# Tuning a nanobody against a ChrR-like cupin

The target is a ChrR-like cupin domain-containing protein from Piscirickettsiaceae, possibly just one domain of it: MFVIKSEDNEYVESGIDGISQSSLWDNGTNGGTSLVRLKANAYFPSHSHPGWEQAYVLAGTINVGNVTLNKGDYLFAEPGDIHDARALEDTELLVFTEKGIELLENS

The starting binder is a 116-residue nanobody: EVQLQASGGGLVQAGGSLRLSCAASRSNLKNSNNGWYRQAPGKQRELVASITPLNILIYPDSVKGRFAISRDNAENTVYLQMNSLKPEDTAVYYCNTDDRKRGDFWGQGTQVTVSS

A model of the two together, with the target as the first chain:
Amino acid sequence: MFVIKSEDNEYVESGIDGISQSSLWDNGTNGGTSLVRLKANAYFPSHSHPGWEQAYVLAGTINVGNVTLNKGDYLFAEPGDIHDARALEDTELLVFTEKGIELLENS
Amino acid sequence: EVQLQASGGGLVQAGGSLRLSCAASRSNLKNSNNGWYRQAPGKQRELVASITPLNILIYPDSVKGRFAISRDNAENTVYLQMNSLKPEDTAVYYCNTDDRKRGDFWGQGTQVTVSS
């Protein structure tokens, strides 16, 4: 068992403008659990999922593909799913990935 | 000083596979961007695969679908799985870590030769 207190979260830039992440757990297969913060209008380019992805909206509003998610909403993406995302306001997600994600060119 | 030891290169027939390893000492790879680069004679060094601390995977089109980067944080090692190898993949392969606190570090290259 380990605990990360919220005040000890270490956000790093994702390399995508307006998006930062704090790693909480590494599963040893390119995946794990992270907190993701997106500034309003931040755009996460189209990406593929080598494994499953789960996301829970802790705050804000985000479009994922053609679906709008609000605080308290849950997303499951199957292996092979491809989507983009755009934050409609400042947004925070709890994200779990099995095998990370792969950015696609020309979003 | 961070040290990176690359291994796993060799001679392989076209269509074959190789797995490269890059073991790190004196730094945790989980906090760094990690990448594989290659350089063929007379060519510039080019990115082959990259993984961020946040497990975002990046591949150029030339290897997409054939190469897979992975990181084992418990072993402090980054791997490159190379499948469907072509003679054009012949190069010296270098691993790299970009540590925000300590800067850029490079391993010694490992030769990959793909024969037809």
């Amino acid at each position: 068992m380990f605990v990360i207190k919220s005040e000890d979260n270490e956000y790093v830039e994702s390399g995508i403008d307006g998006i930062s992440q704090s790693s909480l757990w590494d599963n040893g297969t390119n995946g794990g659990t992270s907190l993701v913060r997106l500034k309003a209008n931040a755009y996460f380019p189209s990406h593929s999922h080598p494994g499953w992805e789960q996301a829970y909206v802790l705050a804000g509003t985000i479009n994922v593909g053609n679906v709008t998610l609000n605080k308290g909403d849950y997303l499951f993406a199957e292996p092979g799913d491809i989507h983009d995302a755009r934050a409609l306001e400042d947004t925070e997600l709890l994200v779990f990935t099995e095998k990370g994600i792969e950015l696609l060119e020309n979003s | 000083e961070v040290q990176l030891q690359a291994s796993g290169g060799g001679l392989v027939q076209a269509g074959g596979s190789l797995r490269l390893s890059c073991a790190a000492s004196r730094s945790n790879l989980k906090n760094s961007n990690n990448g594989w680069y290659r350089q063929a004679p007379g060519k510039q060094r080019e990115l082959v695969a990259s993984i961020t601390p946040l497990n975002i995977l990046i591949y150029p089109d030339s290897v997409k679908g054939r190469f897979a980067i992975s990181r084992d944080n418990a072993e402090n090692t980054v791997y490159l799985q190379m499948n469907s190898l072509k003679p054009e993949d012949t190069a010296v392969y270098y691993c790299n870590t970009d540590d925000r606190k300590r800067g850029d570090f490079w391993g010694q290259g490992t030769q990959v030769t793909v024969s037809s």

The nanobody binds mainly through CDR2 in the starting model. Its backbone pairs with the target strand I101–L103, and it also reaches target S14, Q21 and N30. Nearby framework residues meet target D26 and N30. Numbering runs sequentially along each chain, with no antibody scheme, and all mutations are in the binder.

Every structure and outcome here comes from a computer prediction, and none is measured in a lab.

## CDR2 and the target strand

Problem: Binder L54 rests against target S14 and Q21, while I58 has no steady partner. What does L54T+I58V do?

Solution: It is expected to help, and becomes the running best. T54 keeps the same neighbors and V58 now meets target L103. That added hydrophobic contact may matter, but the two mutations are not separated.

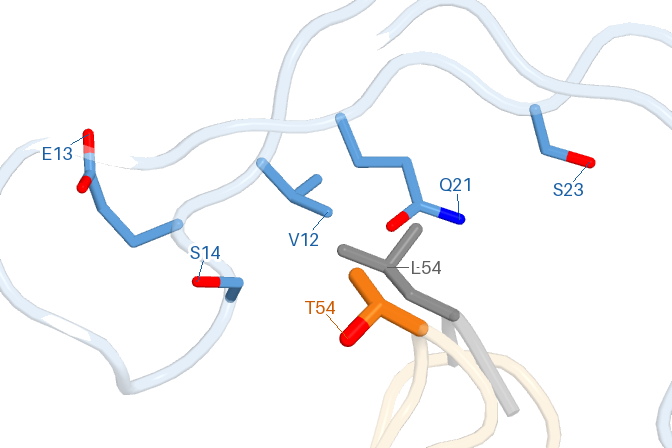
L54T near target S14 and Q21, with the old side chain gray, the new one orange and target residues blue. Each close-up shows one of several predicted models, with close polar atoms joined by dashes; the text counts only contacts that most of the models share.

Problem: Binder T54 touches target S14 and Q21, and I56 lies against target I101 and L103. How does T54L+I56V fare?

Solution: This candidate is expected to be a much weaker binder, and the model cannot place it reliably. Leucine at 54 docks in the starting design, so suspicion falls on valine, which may be too short to cover the hydrophobic pair.

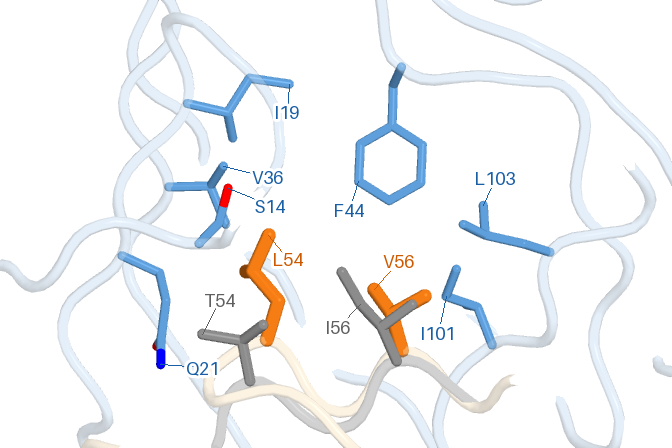
T54L+I56V with target S14, Q21, I101 and L103.

Problem: Binder V58 contacts target L103, and Y59 leans on target E102. What about two small polar residues, V58S+Y59T?

Solution: The pair is expected to hurt. T59 hydrogen-bonds to target E102, but S58 only grazes it and leaves L103. The new bonds probably fail to repay the lost packing.

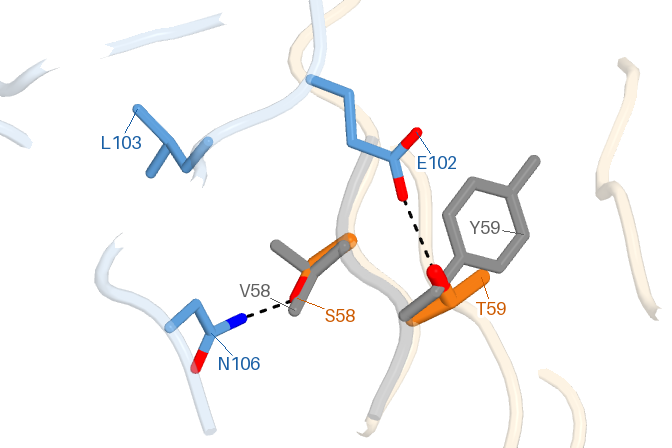
V58S+Y59T beside target E102 and L103.

Problem: Binder I51 sits against target N30. How does the longer, unbranched side chain of I51M compare?

Solution: It is expected to hurt badly. M51 hardly reaches target N30, although binder T54 gains a hydrogen bond to target Q21. Methionine seems to fit loosely with these neighbors.

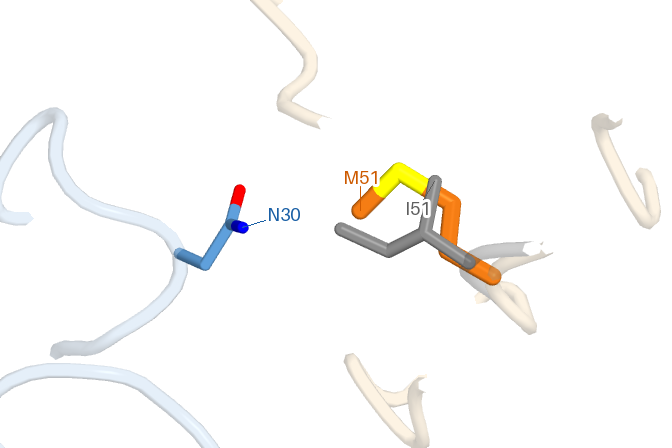
I51M next to target N30.

Problem: Binder N55 rests on target N30, hydrogen-bonds to its backbone, and pairs main chains with target I101. What follows from N55I?

Solution: A much weaker binder is expected, with no trustworthy docking. Isoleucine lacks asparagine's hydrogen-bonding amide, which likely helps anchor CDR2.

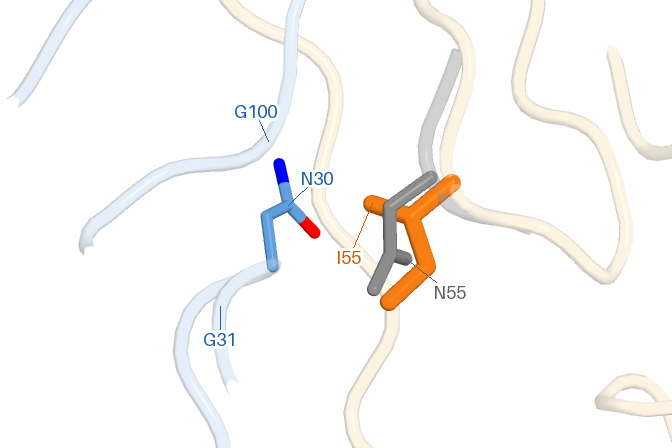
N55I near target N30, G31 and G100.

Problem: Binder L57 forms backbone hydrogen bonds with target I101 and L103, and presses against I101 and E102. What does L57V change?

Solution: It is expected to hurt severely, and no dependable binding position emerges. Valine can make the same backbone bonds, so its shorter reach is a plausible cause.

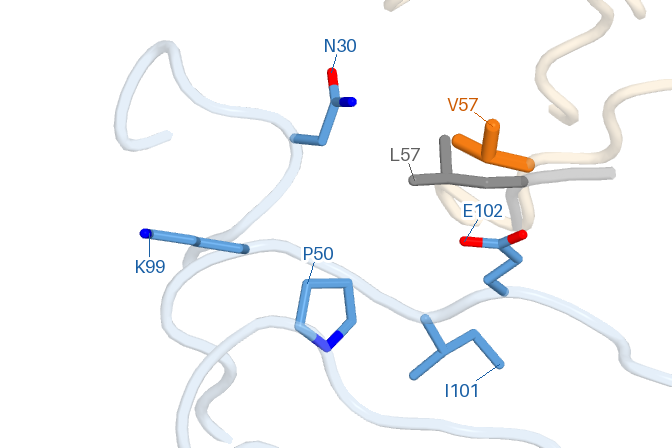
L57V with target K99, I101 and E102.

Problem: Binder T52 brushes target S14, and Y59 lies on target E102. Where does T52A+Y59D lead?

Solution: The expected result is a far weaker binder whose placement is uncertain. Aspartate would put negative charge beside target E102 and remove the ring, though T52A may also contribute.

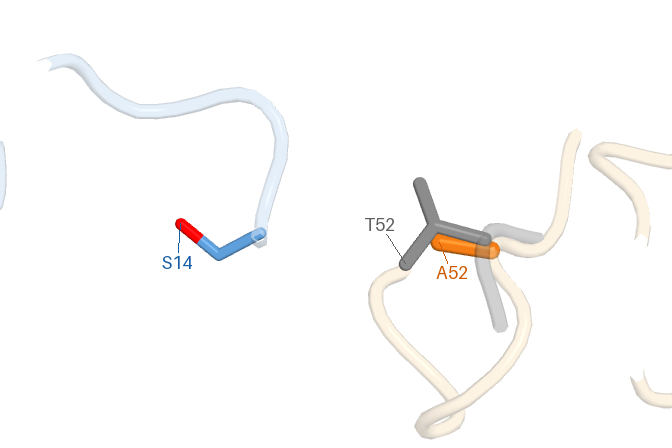
T52A near target S14, with the variant overlaid on the earlier design's pose.

## The V12 edge and the N30 loop

Problem: Binder P53 makes no consistent contact with the target. What happens with P53Q?

Solution: Q53 is expected to make a stronger binder and joins the running best. It lies against target V12 and hydrogen-bonds to the backbone of target E13. Glutamine's length and amide probably let it use an edge that proline cannot.

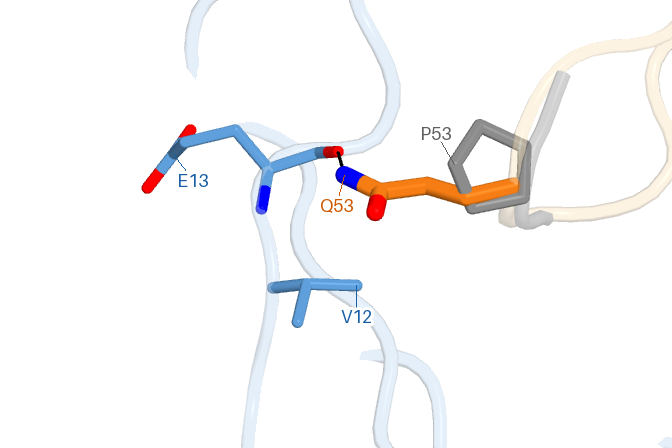
P53Q beside target V12 and E13.

Problem: Binder I51 touches target N30, while L57 runs along target I101–L103. How do the polar replacements I51K+L57Q perform?

Solution: They are expected to hurt greatly. K51 hydrogen-bonds to target N30 and Q57 to the backbone of target K99. However, side-chain packing on target I101 disappears, as does binder R71's bond to target N30. Shielding polar groups from water may cost more than their bonds return.

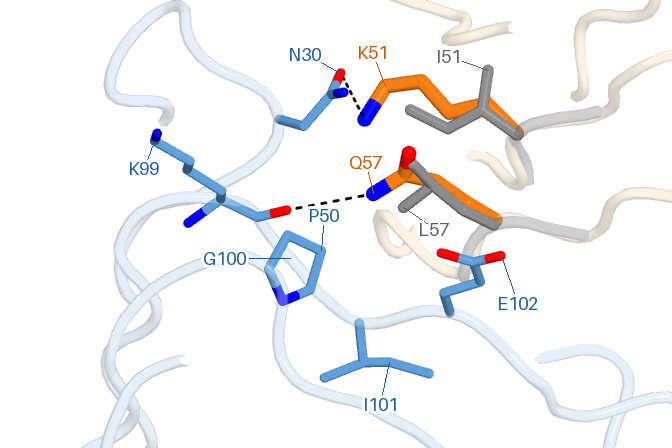
I51K+L57Q with target N30, K99 and I101.

Problem: Binder N31, in CDR1, has no regular partner, I51 meets target N30, and L57 meets target I101–L103. What comes of N31D+I51M+L57I?

Solution: Expected binding is about unchanged, so the running best stays. D31 finds no steady contact, M51 packs against target N30, and I57 keeps the backbone pairing but loses side-chain contacts. Binder K30 gains a salt bridge to target D26, while binder R71 and N73 bond to the backbone of target T29 and G28. Methionine's earlier penalty thus seems to depend on its surroundings.

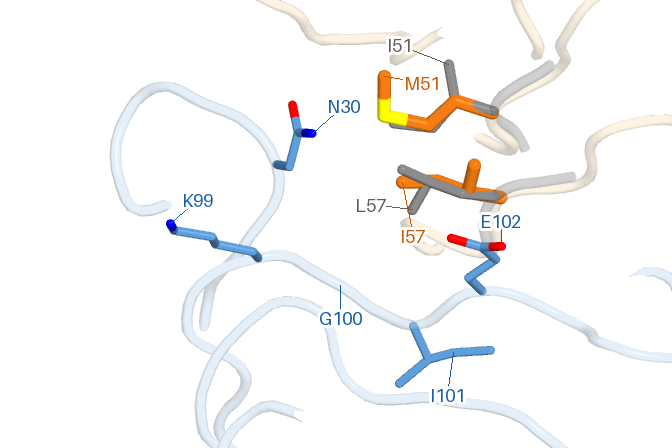
I51M+L57I near target N30, I101 and E102.

## The surface around S14 and Q21

Problem: Binder T54 lies on target S14 and Q21. What does an aromatic ring, T54F, do there?

Solution: Little change is expected, and the mutation is not kept. F54 extends to target V12, and binder N55 bonds to the backbone of target G31. Binder Q53 loses its packing on that same valine, so gains and losses may cancel.

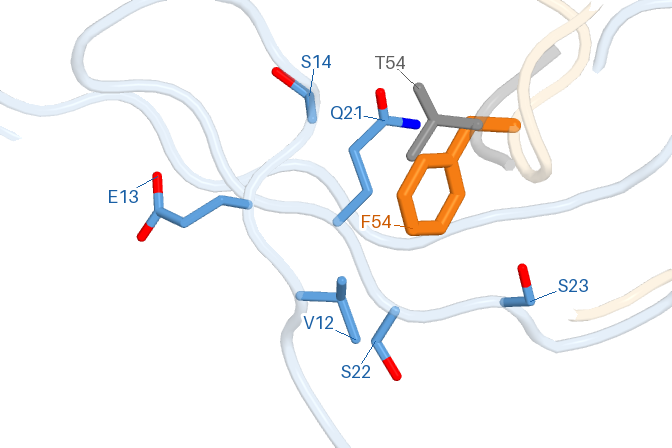
T54F with target V12, S14 and Q21.

Problem: Starting again from binder T54 on target S14 and Q21, what does T54Y do?

Solution: Tyrosine is expected to give a much weaker binder. Its contacts match phenylalanine's, so they do not explain the gap. The extra hydroxyl may be poorly accommodated.

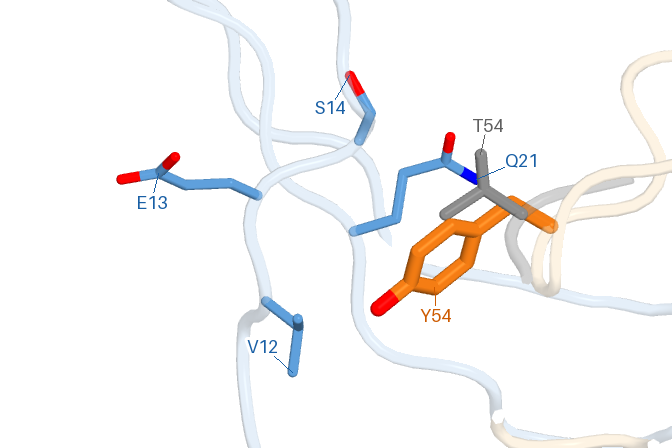
T54Y with target V12, S14 and Q21.

Problem: Binder I51 contacts target N30, T54 contacts target S14 and Q21, and L57 contacts target I101–L103. How does I51M+T54F+L57I fare?

Solution: This combination is expected to be a stronger binder and becomes the running best. F54 takes over target V12 from binder Q53, M51 rests on target N30, and I57 holds the backbone pairing. The bonds to target D26, G28 and T29 return. Neither T54F alone nor the other two with N31D is expected to help, so the benefit appears to be joint.

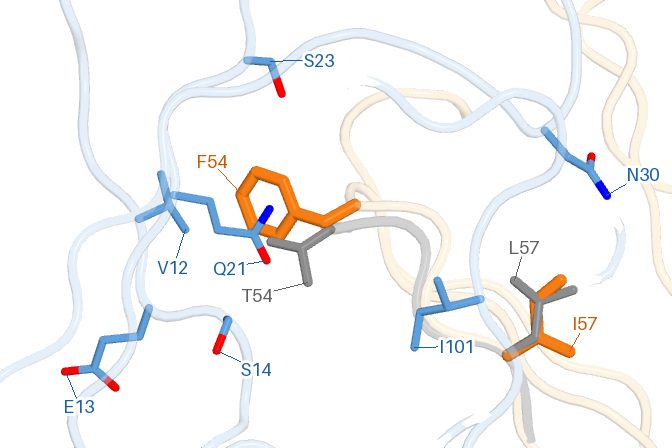
T54F+L57I with target V12, S14, Q21 and I101.

Problem: Binder Q53 now only skims target V12, and I56 covers target I101 and L103. What is the effect of Q53E+I56Y?

Solution: It is expected to hurt. E53 remains marginal, while Y56 adds packing on target S14, I16, Q21 and F44, and hydrogen-bonds to Q21. More contact is not enough: the ring may crowd the site, or target E13 may repel the new glutamate.

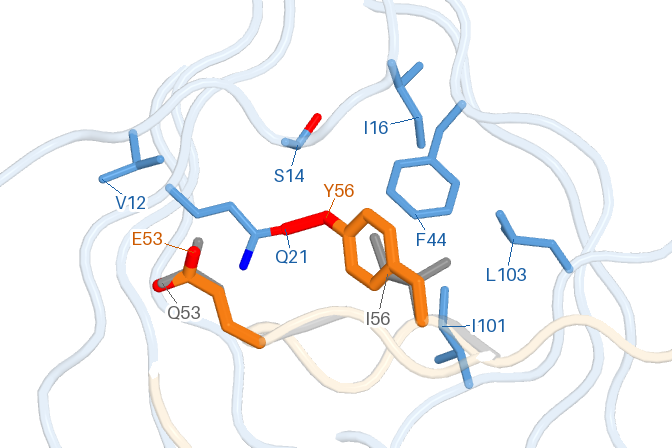
Q53E+I56Y with target V12, Q21, F44 and I101.

## CDR3 alongside CDR2

Problem: Binder I57 pairs with target I101 and L103, and R100 in CDR3 rests on target V12. What does I57T+R100Y bring?

Solution: A far weaker binder is expected. T57 adds a bond to the backbone of target I101, and Y100 keeps target V12 while bonding to E10. But the salt bridge to target D26 breaks, binder I69 loses its bond to target N30, and binder F54 trades target S14 for S23. Either mutation could be shifting the fit.

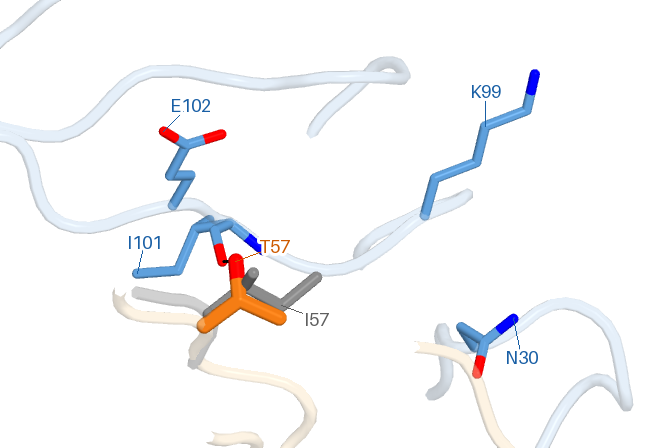
I57T near target K99, I101 and E102.

Problem: Binder F54 spans target V12, S14 and Q21, and R100 also touches target V12. How does F54V+R100V turn out?

Solution: It is expected to hurt substantially. V54 keeps target S14 and Q21, but neither valine holds target V12. The salt bridge and the bonds to target G28 and T29 also vanish, suggesting that the two sides of the interface support each other.

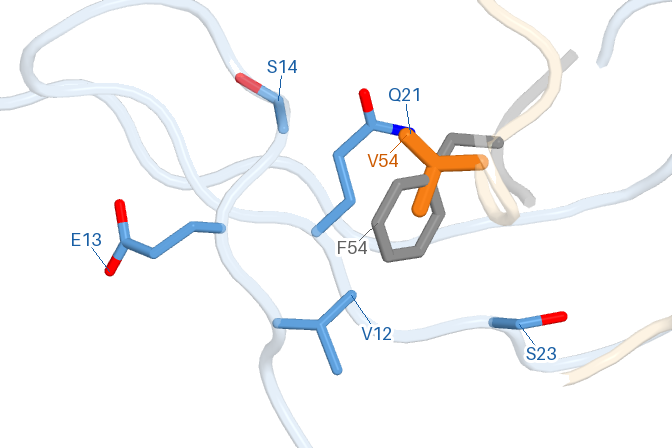
F54V with target V12, S14 and Q21.

## What this target wants

The best design carries I51M+P53Q+L54F+L57I+I58V. It has a confidently modelled interface and is expected to be a much stronger binder than the start.

Its sequence is: EVQLQASGGGLVQAGGSLRLSCAASRSNLKNSNNGWYRQAPGKQRELVASMTQFNIIVYPDSVKGRFAISRDNAENTVYLQMNSLKPEDTAVYYCNTDDRKRGDFWGQGTQVTVSS

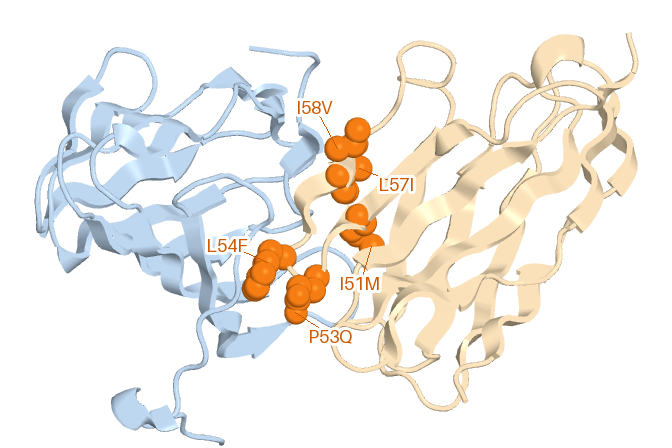
The final complex, with the target pale blue, the binder pale orange and side chains that differ from the start as orange spheres.

The predictions favor a CDR2 that pairs with target I101–L103. That means asparagine at binder 55, isoleucine at 56, leucine or isoleucine at 57, valine at 58 and tyrosine at 59, against target E102.

Around target V12, they favor binder Q53, F54 and R100. Near target N30, they favor a hydrophobic residue at binder 51, with methionine helping only in the company of F54 and I57. In that setting, binder K30, R71 and N73 grip target D26–N30.

The predictions argue against N55I, L57V, tyrosine at 54, and I51M on its own. On the less direct evidence of combined mutations, they also disfavor polar replacements at 51, 57 and 58, acids at 53 and 59, resizing I56, and replacing R100. Extra hydrogen bonds repeatedly fail to make up for lost packing.